# Varying an antibody Fv against Mu-like prophage protein gp16

The target is Mu-like prophage protein gp16 from Bacillota.

Target sequence: MKISYDQIKKIFALAREAGLDNEVLHELVTAVTGSESIKALTKRQGIRVIDRLNQILGHTTTADRATGKQVWQINKLAEELGWKDNPRRLRGFLENRQGVSHPRYLKFSQASDVIEALKAMKKRMQREAAGSGKTP

Starting Fv, numbered sequentially along each chain: VH: EVQLVESGAEVKKPGSSVKVSCKASGYTIGTTPMHWVRQAPGQGLEWMGGILPVLDATYYAQKFQGRVTITADESTSTAYMELSSLRSEDTAVYYCARPVNSDLIESGVWGQGTTVTVSS VL: QSALTQPASVSGSLGQSVTISCTGTSSYDIRNGRVSWYQQHPGKAPNLMIYESNRPSGVSNRFSGSKSGNTASLTISGLQAEDEADYYCSSSVGVRLWVFGGGTKLTVL

This is the structural model for those sequences.
């Protein structure tokens, strides 16, 4: 019935990612739930706050900035390409192609281009793994 | 280096409206409140209202309710305050101000002020 | 009238200390909000000196703030000529309300 500790942690983590300070976070909680106390929320109210924070993360960028969904897709594709254990490989890719050090600094169009490039690389890797493809 | 740069001074007639702009640089304005505060000659500071774009929320001081409209354009990082039905007592310097962030107290920044003179 | 009460003026001699009070009124309880202190020199925008009891980087440690009950205080020690200015307290409740005191003129003798 009451909000869980994991929900509370997620709320604060999402707020930090969205760039909301504590004053703005509490205003958001009040707007969504009518309650000023995060610890006093129900589990259902916690879900609504988390949903609103996730919505903001998809819309907190300007029209010219990468969305939260695009940033998530880039990180997911990098993981699927096996780059999780070598984070400098994604950084090098972004620096060479787009001149930025992290997916969050991409413009919307740049992130779209990066996503398409990573998808193409993944498809090539999958075809080579299915046939006889190997990296040296 | 957060900066707030306001539009230039204005001279207005009674009964007209004024719209002051406040361009923010050094950050994107969507997730931080922007306030408007005015100061009549020889008088104190007076809060008019504020906007929090991420929530589509505006707040107005009771005294100005119905005469002031505060908006923001995130694509240009610019906030606006429009005050209608101007009177001579609306002659003042109008400031935009970003509130203090409790984690980073140096984020409290004010525009340079816009002088609005209302005379017949 | 202002939601917060400040003395209209205070004075102090070079090198001494002054304290400027800021008291909530029947319309506004200062305990409900976060107090800030601003210094304003003629013709300039207000400058943040104290947020609650915290001092921004670049503000002299001669400035300190406190709050007890329905009263906040700004203390300036070691008064210097450049401290002569108007001082405003303010209080904010979240993002929806911001109120100011009437201001205090500090004269350095």
């Amino acid at each position: 019935m009451k909000i869980s500790y994991d929900q509370i942690k997620k709320i604060f983590a999402l707020a930090r990612e969205a760039g909301l300070d504590n004053e703005v976070l509490h205003e958001l909680v009040t707007a969504v739930t009518g309650s000023e106390s995060i610890k006093a929320l129900t589990k259902r109210q916690g879900i609504r706050v988390i949903d609103r924070l996730n919505q903001i993360l998809g819309h907190t960028t300007t029209a010219d900035r990468a969305t939260g969904k695009q940033v998530w897709q880039i990180n997911k594709l990098a993981e699927e390409l096996g780059w999780k254990d070598n984070p400098r490989r994604l950084r090098g890719f972004l620096e060479n192609r787009q001149g930025v050090s992290h997916p969050r600094y991409l413009k919307f169009s740049q992130a779209s281009d990066v996503i398409e490039a990573l998808k193409a690389m993944k498809k090539r890797m999958q075809r080579e793994a299915a046939g006889s493809g190997k990296t040296p | 280096e957060v900066q707030l740069v306001e539009s230039g001074a204005e001279v207005k007639k009674p009964g007209s409206s004024v719209k002051v702009s406040c361009k923010a640089s050094g950050y994107t304005i969507g997730t931080t409140p922007m306030h408007w505060v005015r100061q009549a000659p020889g008088q104190g500071l007076e809060w008019m209202g504020g906007i929090l774009p991420v929530l589509d929320a505006t707040y107005y001081a009771q005294k100005f309710q119905g005469r002031v409209t505060i908006t923001a354009d995130e694509s240009t990082s610019t906030a606006y305050m429009e005050l209608s039905s101007l009177r001579s007592e609306d002659t003042a310097v109008y400031y935009c101000a970003r509130p203090v962030n409790s984690d980073l107290i140096e984020s409290g920044v004010w525009g340079q002020g816009t002088t609005v003179t209302v005379s017949s | 009238q202002s939601a917060l009460t400040q003395p209209a003026s205070v004075s102090g001699s070079l090198g001494q200390s002054v304290t400027i009070s800021c008291t909530g009124t029947s319309s506004y309880d200062i305990r409900n909000g976060r107090v800030s202190w601003y210094q304003q020199h003629p013709g300039k925008a207000p400058n943040l000196m104290i947020y609650e009891s915290n001092r921004p980087s670049g503000v002299s440690n001669r400035f300190s703030g406190s709050k007890s009950g329905n009263t906040a205080s700004l203390t300036i020690s070691g008064l210097q000529a450049e401290d002569e200015a108007d001082y405003y307290c303010s209080s904010s409740v979240g993002v929806r309300l911001w109120v100011f005191g009437g201001g205090t003129k500090l004269t350095v003798l």

All structures and binding effects here are computed predictions, with nothing measured by experiment.

## VH V54->K + VH Y59->R

VH V54, in CDR-H2, rests against target I56 and makes a backbone hydrogen bond with target R52. VH Y59 lies against target E27 and hydrogen-bonds to it. Here is the call for this pair: predicted binding is sharply down.

The mutant has no reliable docked position, so its contacts cannot be read. A charge beside nonpolar I56 may be costly, but either change could be responsible. The starting design remains the parent sequence.

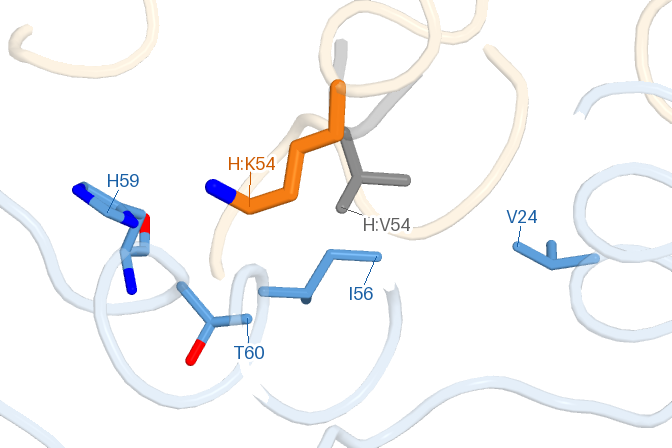
VH V54->K near target V24, I56, H59 and T60, with the old side chain gray, the new one orange and target residues blue. Dashes in these pictures mark polar contacts in a single prediction; only those that persist from model to model count as bonds in the text.

## VH N101->H + VL Y51->K

VH N101, in CDR-H3, sits against target D21, while framework residue VL Y51 only grazes target E23. The predicted outcome is no real difference in binding.

The histidine just brushes D21, the lysine stays at the fringe of E23, and VL V95 loses its contact with E23. A positive charge merely near an acid seems to add little. Neither change is kept.

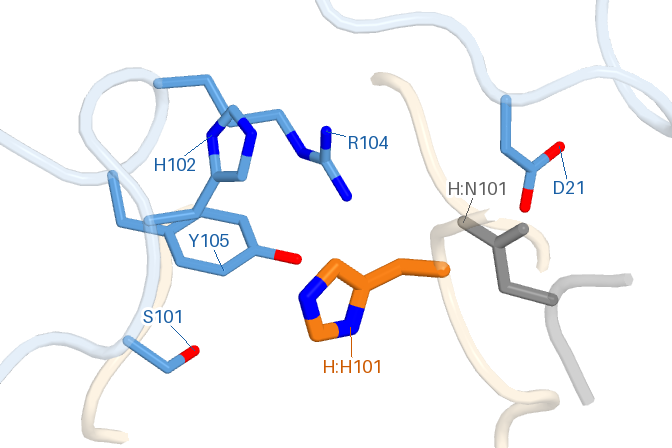
VH N101->H, with target residues including D21, H102 and Y105.

## VH Y59->Q

This mutant replaces only the CDR-H2 tyrosine that hydrogen-bonds to target E27. For this variant, the computed strength of binding shrinks.

Its placement on the target is uncertain. Glutamine can also donate a hydrogen bond, so the reach or rigid ring of tyrosine may be what matters. The tyrosine stays.

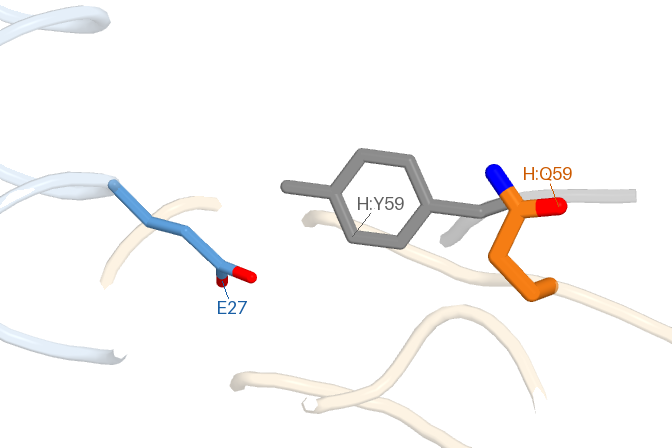
VH Y59->Q beside target E27.

## VH L55->Y + VL R34->K

VH L55, in CDR-H2, nestles against target E27 and L28, and VL R34, in CDR-L1, forms a salt bridge with target E23. In silico, these changes should greatly lower affinity.

No dependable complex emerges. Lysine preserves the charge, so crowding of the target helix by tyrosine is a plausible cause, though the pair does not separate the effects. Both are dropped.

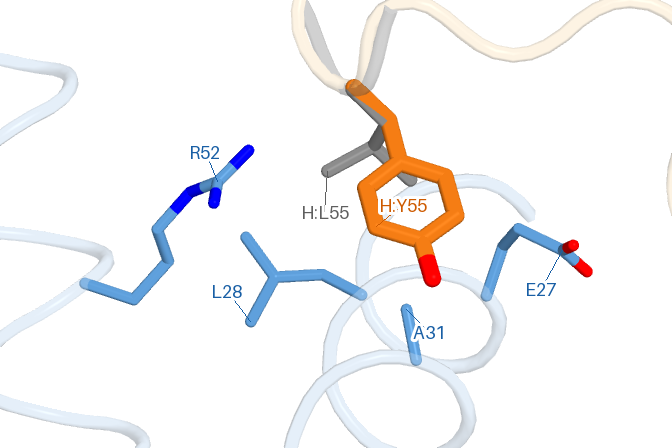
VH L55->Y among target E27, L28, A31 and R52.

## VH P99->R

VH P99, in CDR-H3, has no lasting contact with the target. Here is the call for arginine: predicted binding is up.

The new side chain only just reaches target E23. Attraction to this acidic surface may help, as may freeing the loop from proline's constraint, but so light a contact cannot settle the cause. This mutant becomes the parent sequence.

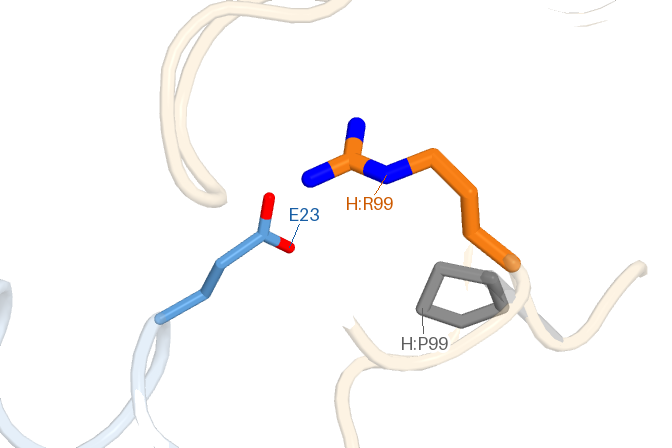
VH P99->R with target E23.

## VH V54->Y

VH V54 still lies on target I56, with its backbone hydrogen bond to target R52. The expected outcome of tyrosine here is a large loss of binding.

The mutant cannot be placed with confidence. A backbone bond needs no particular side chain, but it does need close approach, which a bulky ring probably prevents. Valine is retained.

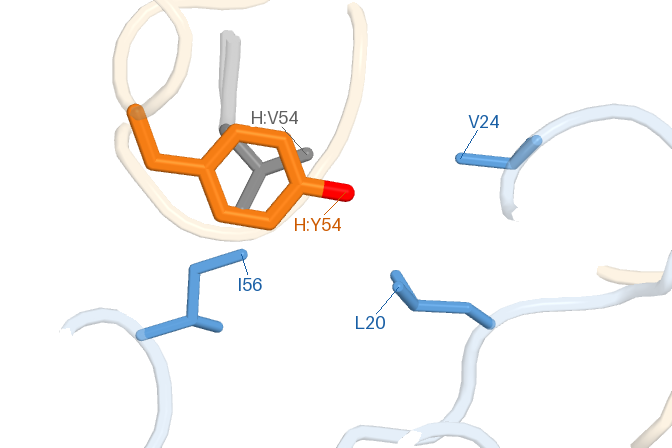
VH V54->Y near target L20, V24 and I56.

## VL R34->A + VL G94->N

In the current parent sequence, VL R34 and the CDR-L3 residue VL G94 each only skim target E23. For this variant, the modelled strength of binding grows.

Alanine makes no steady contact and asparagine scarcely meets E23, but the Fv shifts. E23 gains a hydrogen bond from VH N101 and a backbone hydrogen bond from VL V95, while VH N101 stops pressing on target D21. The benefit may therefore be indirect, and neither change can be credited alone. Both enter the parent sequence.

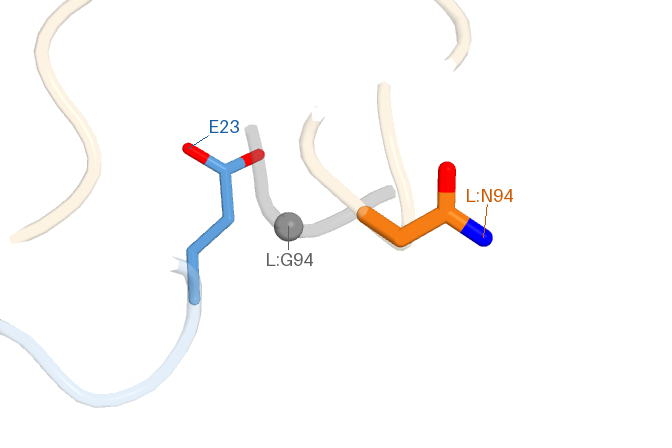
VL G94->N beside target E23.

## VH N101->G

VH N101 now hydrogen-bonds to target D21 and E23 and leans on the latter. In silico, removing its side chain should leave affinity about the same.

Glycine barely reaches D21, and the Fv shifts again. Those hydrogen bonds may be worth little overall, as is common when water can supply equivalent partners. The parent sequence keeps asparagine.

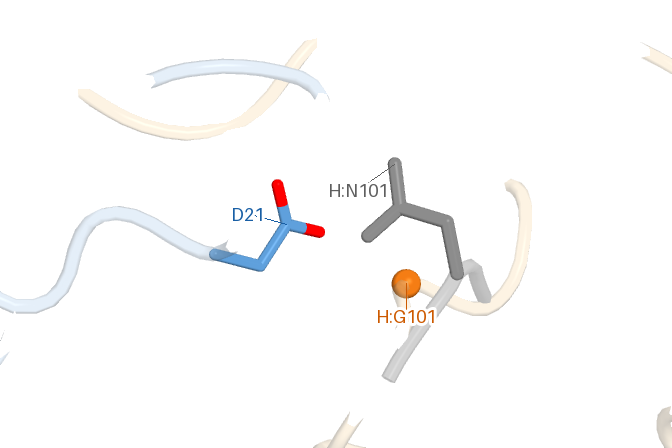
VH N101->G with target D21.

## VH G30->Y

VH G30, in CDR-H1, makes no consistent contact with the target. The call for tyrosine is that computed binding is up.

The ring settles against target H59. Framework residue VH E74 also meets H59 and hydrogen-bonds to it, and the backbone bond between VH V54 and target R52, which had lapsed, returns. Tyrosine likely extends the interface and steadies its neighbors. It is carried forward.

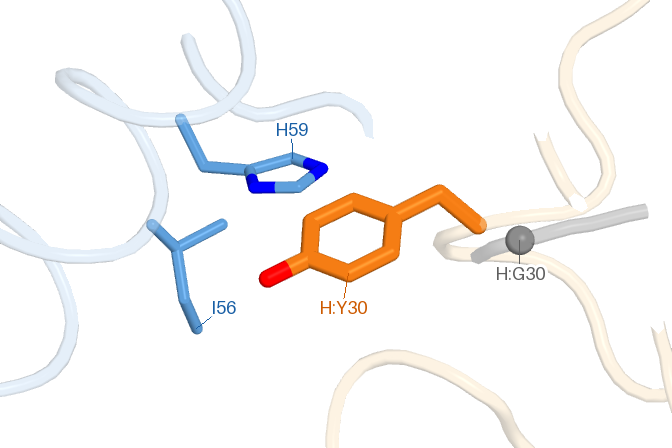
VH G30->Y near target I56 and H59.

## VH Y30->I + VH L55->A

VH Y30 rests on target H59, and VH L55 covers target E27 and L28. The predicted outcome of shrinking both is a heavy loss of binding.

The Fv moves. Isoleucine only grazes target T60, alanine touches E27 but misses L28, and VH E74 lets go of H59. Poorer packing at both sites is the likely cause, in unknown shares. The parent sequence stands.

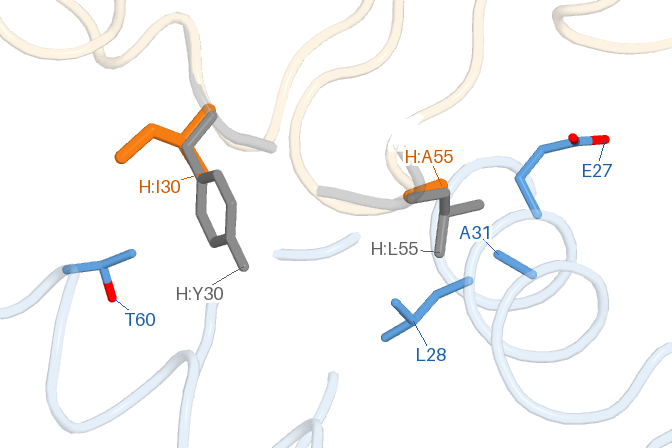
VH Y30->I + VH L55->A, with target E27, L28, A31 and T60.

## VH Y59->V

VH Y59 hydrogen-bonds to target E27 in the parent sequence. For the valine variant, the expected strength of binding falls.

Valine has no stable target contact. VL S92 gains a hydrogen bond to target E23, while VL V95 loses its own. As with glutamine, the replacement seems unable to hold a donor where tyrosine does, and it is set aside.

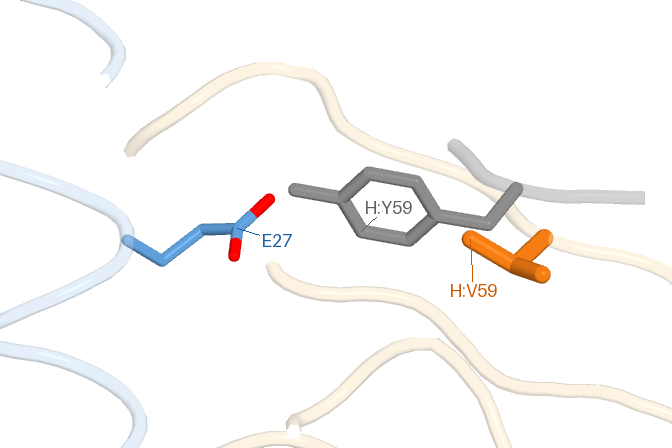
VH Y59->V beside target E27.

## VH V54->W + VH N101->R

VH V54 contacts target I56 and R52, while VH N101 touches and hydrogen-bonds to target D21. In silico, this pair should lower affinity severely.

No trustworthy arrangement is found. Given the result for tyrosine at VH 54, the still larger tryptophan probably does not fit, although arginine may contribute. Neither is adopted.

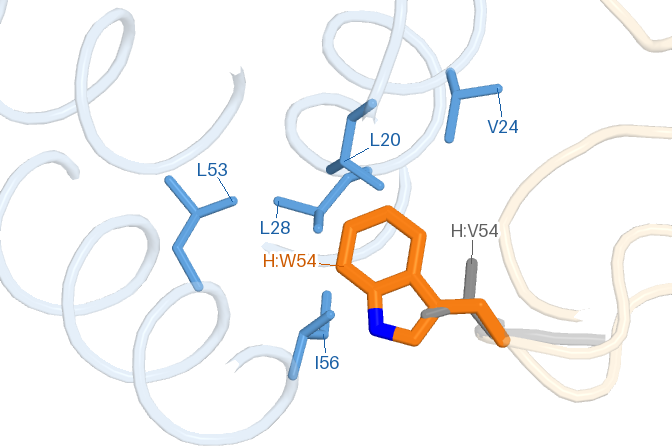
VH V54->W among target L20, V24, L28, L53 and I56.

## VL L97->Y

VL L97 belongs to CDR-L3 but does not steadily touch the target. Here is the call: predicted binding is flat.

Tyrosine finds no partner either, which suggests that this position lies outside the working interface. Leucine stays.

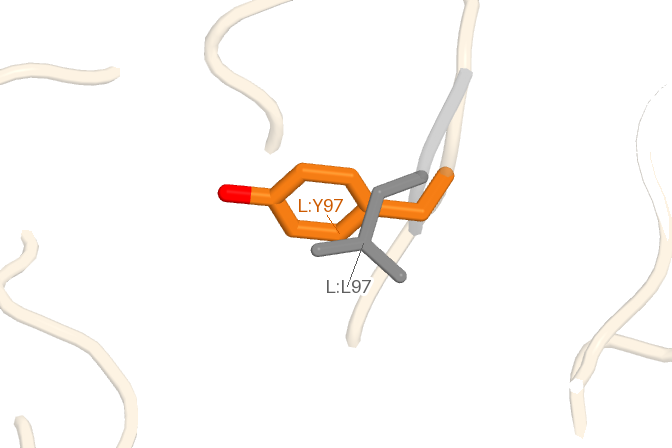
VL L97->Y, with no target residue close enough to draw.

## VH L55->D

VH L55 lies across target E27 and L28. The computed outcome of aspartate here is a large loss of binding.

The bound geometry is unresolved, but chemistry offers a likely reason: aspartate removes nonpolar surface from L28 and sets a negative charge beside E27. The change is discarded.

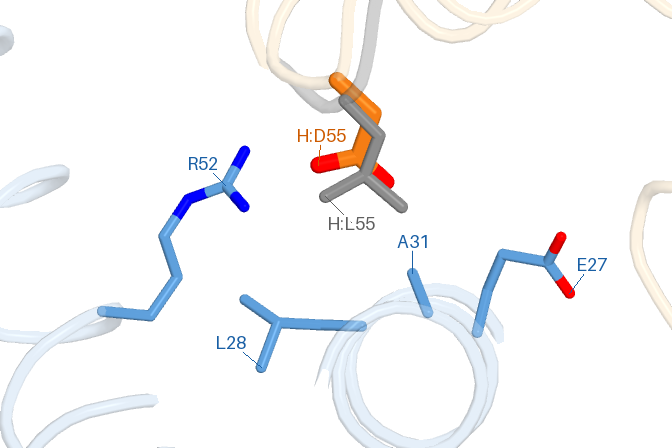
VH L55->D among target E27, L28, A31 and R52.

## VH Y30->H + VL N94->K

VH Y30 sits against target H59, and VL N94 lightly touches target E23. For this variant, the predicted strength of binding declines.

Lysine forms a salt bridge with target E36, and VH Y59 closes in on target E27. However, both the new histidine and VH E74 lack contact with H59, and VL R96 no longer lies against E27. These losses apparently outweigh the new bridge, so the parent sequence is unchanged.

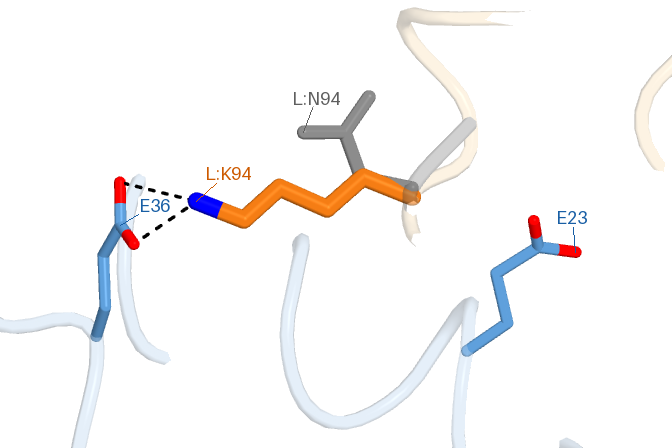
VL N94->K with target E23 and E36.

## VH P33->N + VH Y59->T

VH P33, in CDR-H1, presses on target V24, and VH Y59 hydrogen-bonds to target E27. In silico, the pair should reduce affinity greatly.

Neither new residue keeps a steady contact. VH D103 now meets target D21 and hydrogen-bonds to the backbone of target N22, seemingly without compensating. The drop exceeds those for single changes at VH 59, hinting that the proline matters too. Neither change is kept.

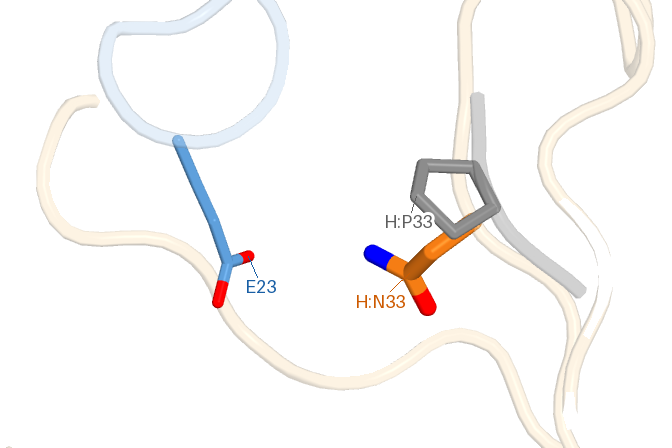
VH P33->N with target E23.

## The final design

The best design combines VH G30->Y + VH P99->R + VL R34->A + VL G94->N. It is predicted to bind far better than the start, and its interface is modelled with confidence.

Final sequence: VH: EVQLVESGAEVKKPGSSVKVSCKASGYTIYTTPMHWVRQAPGQGLEWMGGILPVLDATYYAQKFQGRVTITADESTSTAYMELSSLRSEDTAVYYCARRVNSDLIESGVWGQGTTVTVSS VL: QSALTQPASVSGSLGQSVTISCTGTSSYDIRNGAVSWYQQHPGKAPNLMIYESNRPSGVSNRFSGSKSGNTASLTISGLQAEDEADYYCSSSVNVRLWVFGGGTKLTVL

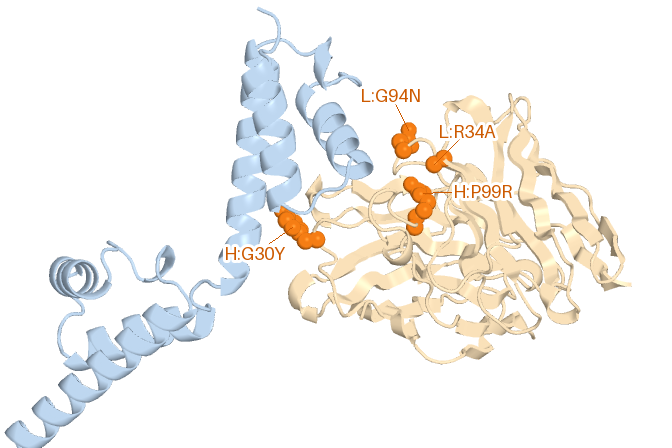
The final complex, with the target pale blue, the binder pale orange and side chains that differ from the start as orange spheres.

## What this target wants from a binder

The predictions favor closely fitted nonpolar side chains against the target's helices. VH P33 and VH L52 cover target V24, VH V54 meets target I56, and VH L55 reaches target L28. At the edge, they favor tyrosine at VH 30, which joins VH E74 on target H59.

The target's acids are best met by well-placed donors and positive charges. Target E27 takes a hydrogen bond from VH Y59 and a salt bridge from VL R96. Target E23 takes a backbone hydrogen bond from VL V95 and, in the final complex, a salt bridge from VH R99. VH 101 and VL 97 appear more tolerant.

The predictions argue against a bulky ring at VH 54, an acid at VH 55 and giving up the tyrosine at VH 59. Less directly, since the evidence comes from paired changes, they also discourage resizing VH L55 or replacing VH Y30 or VH P33.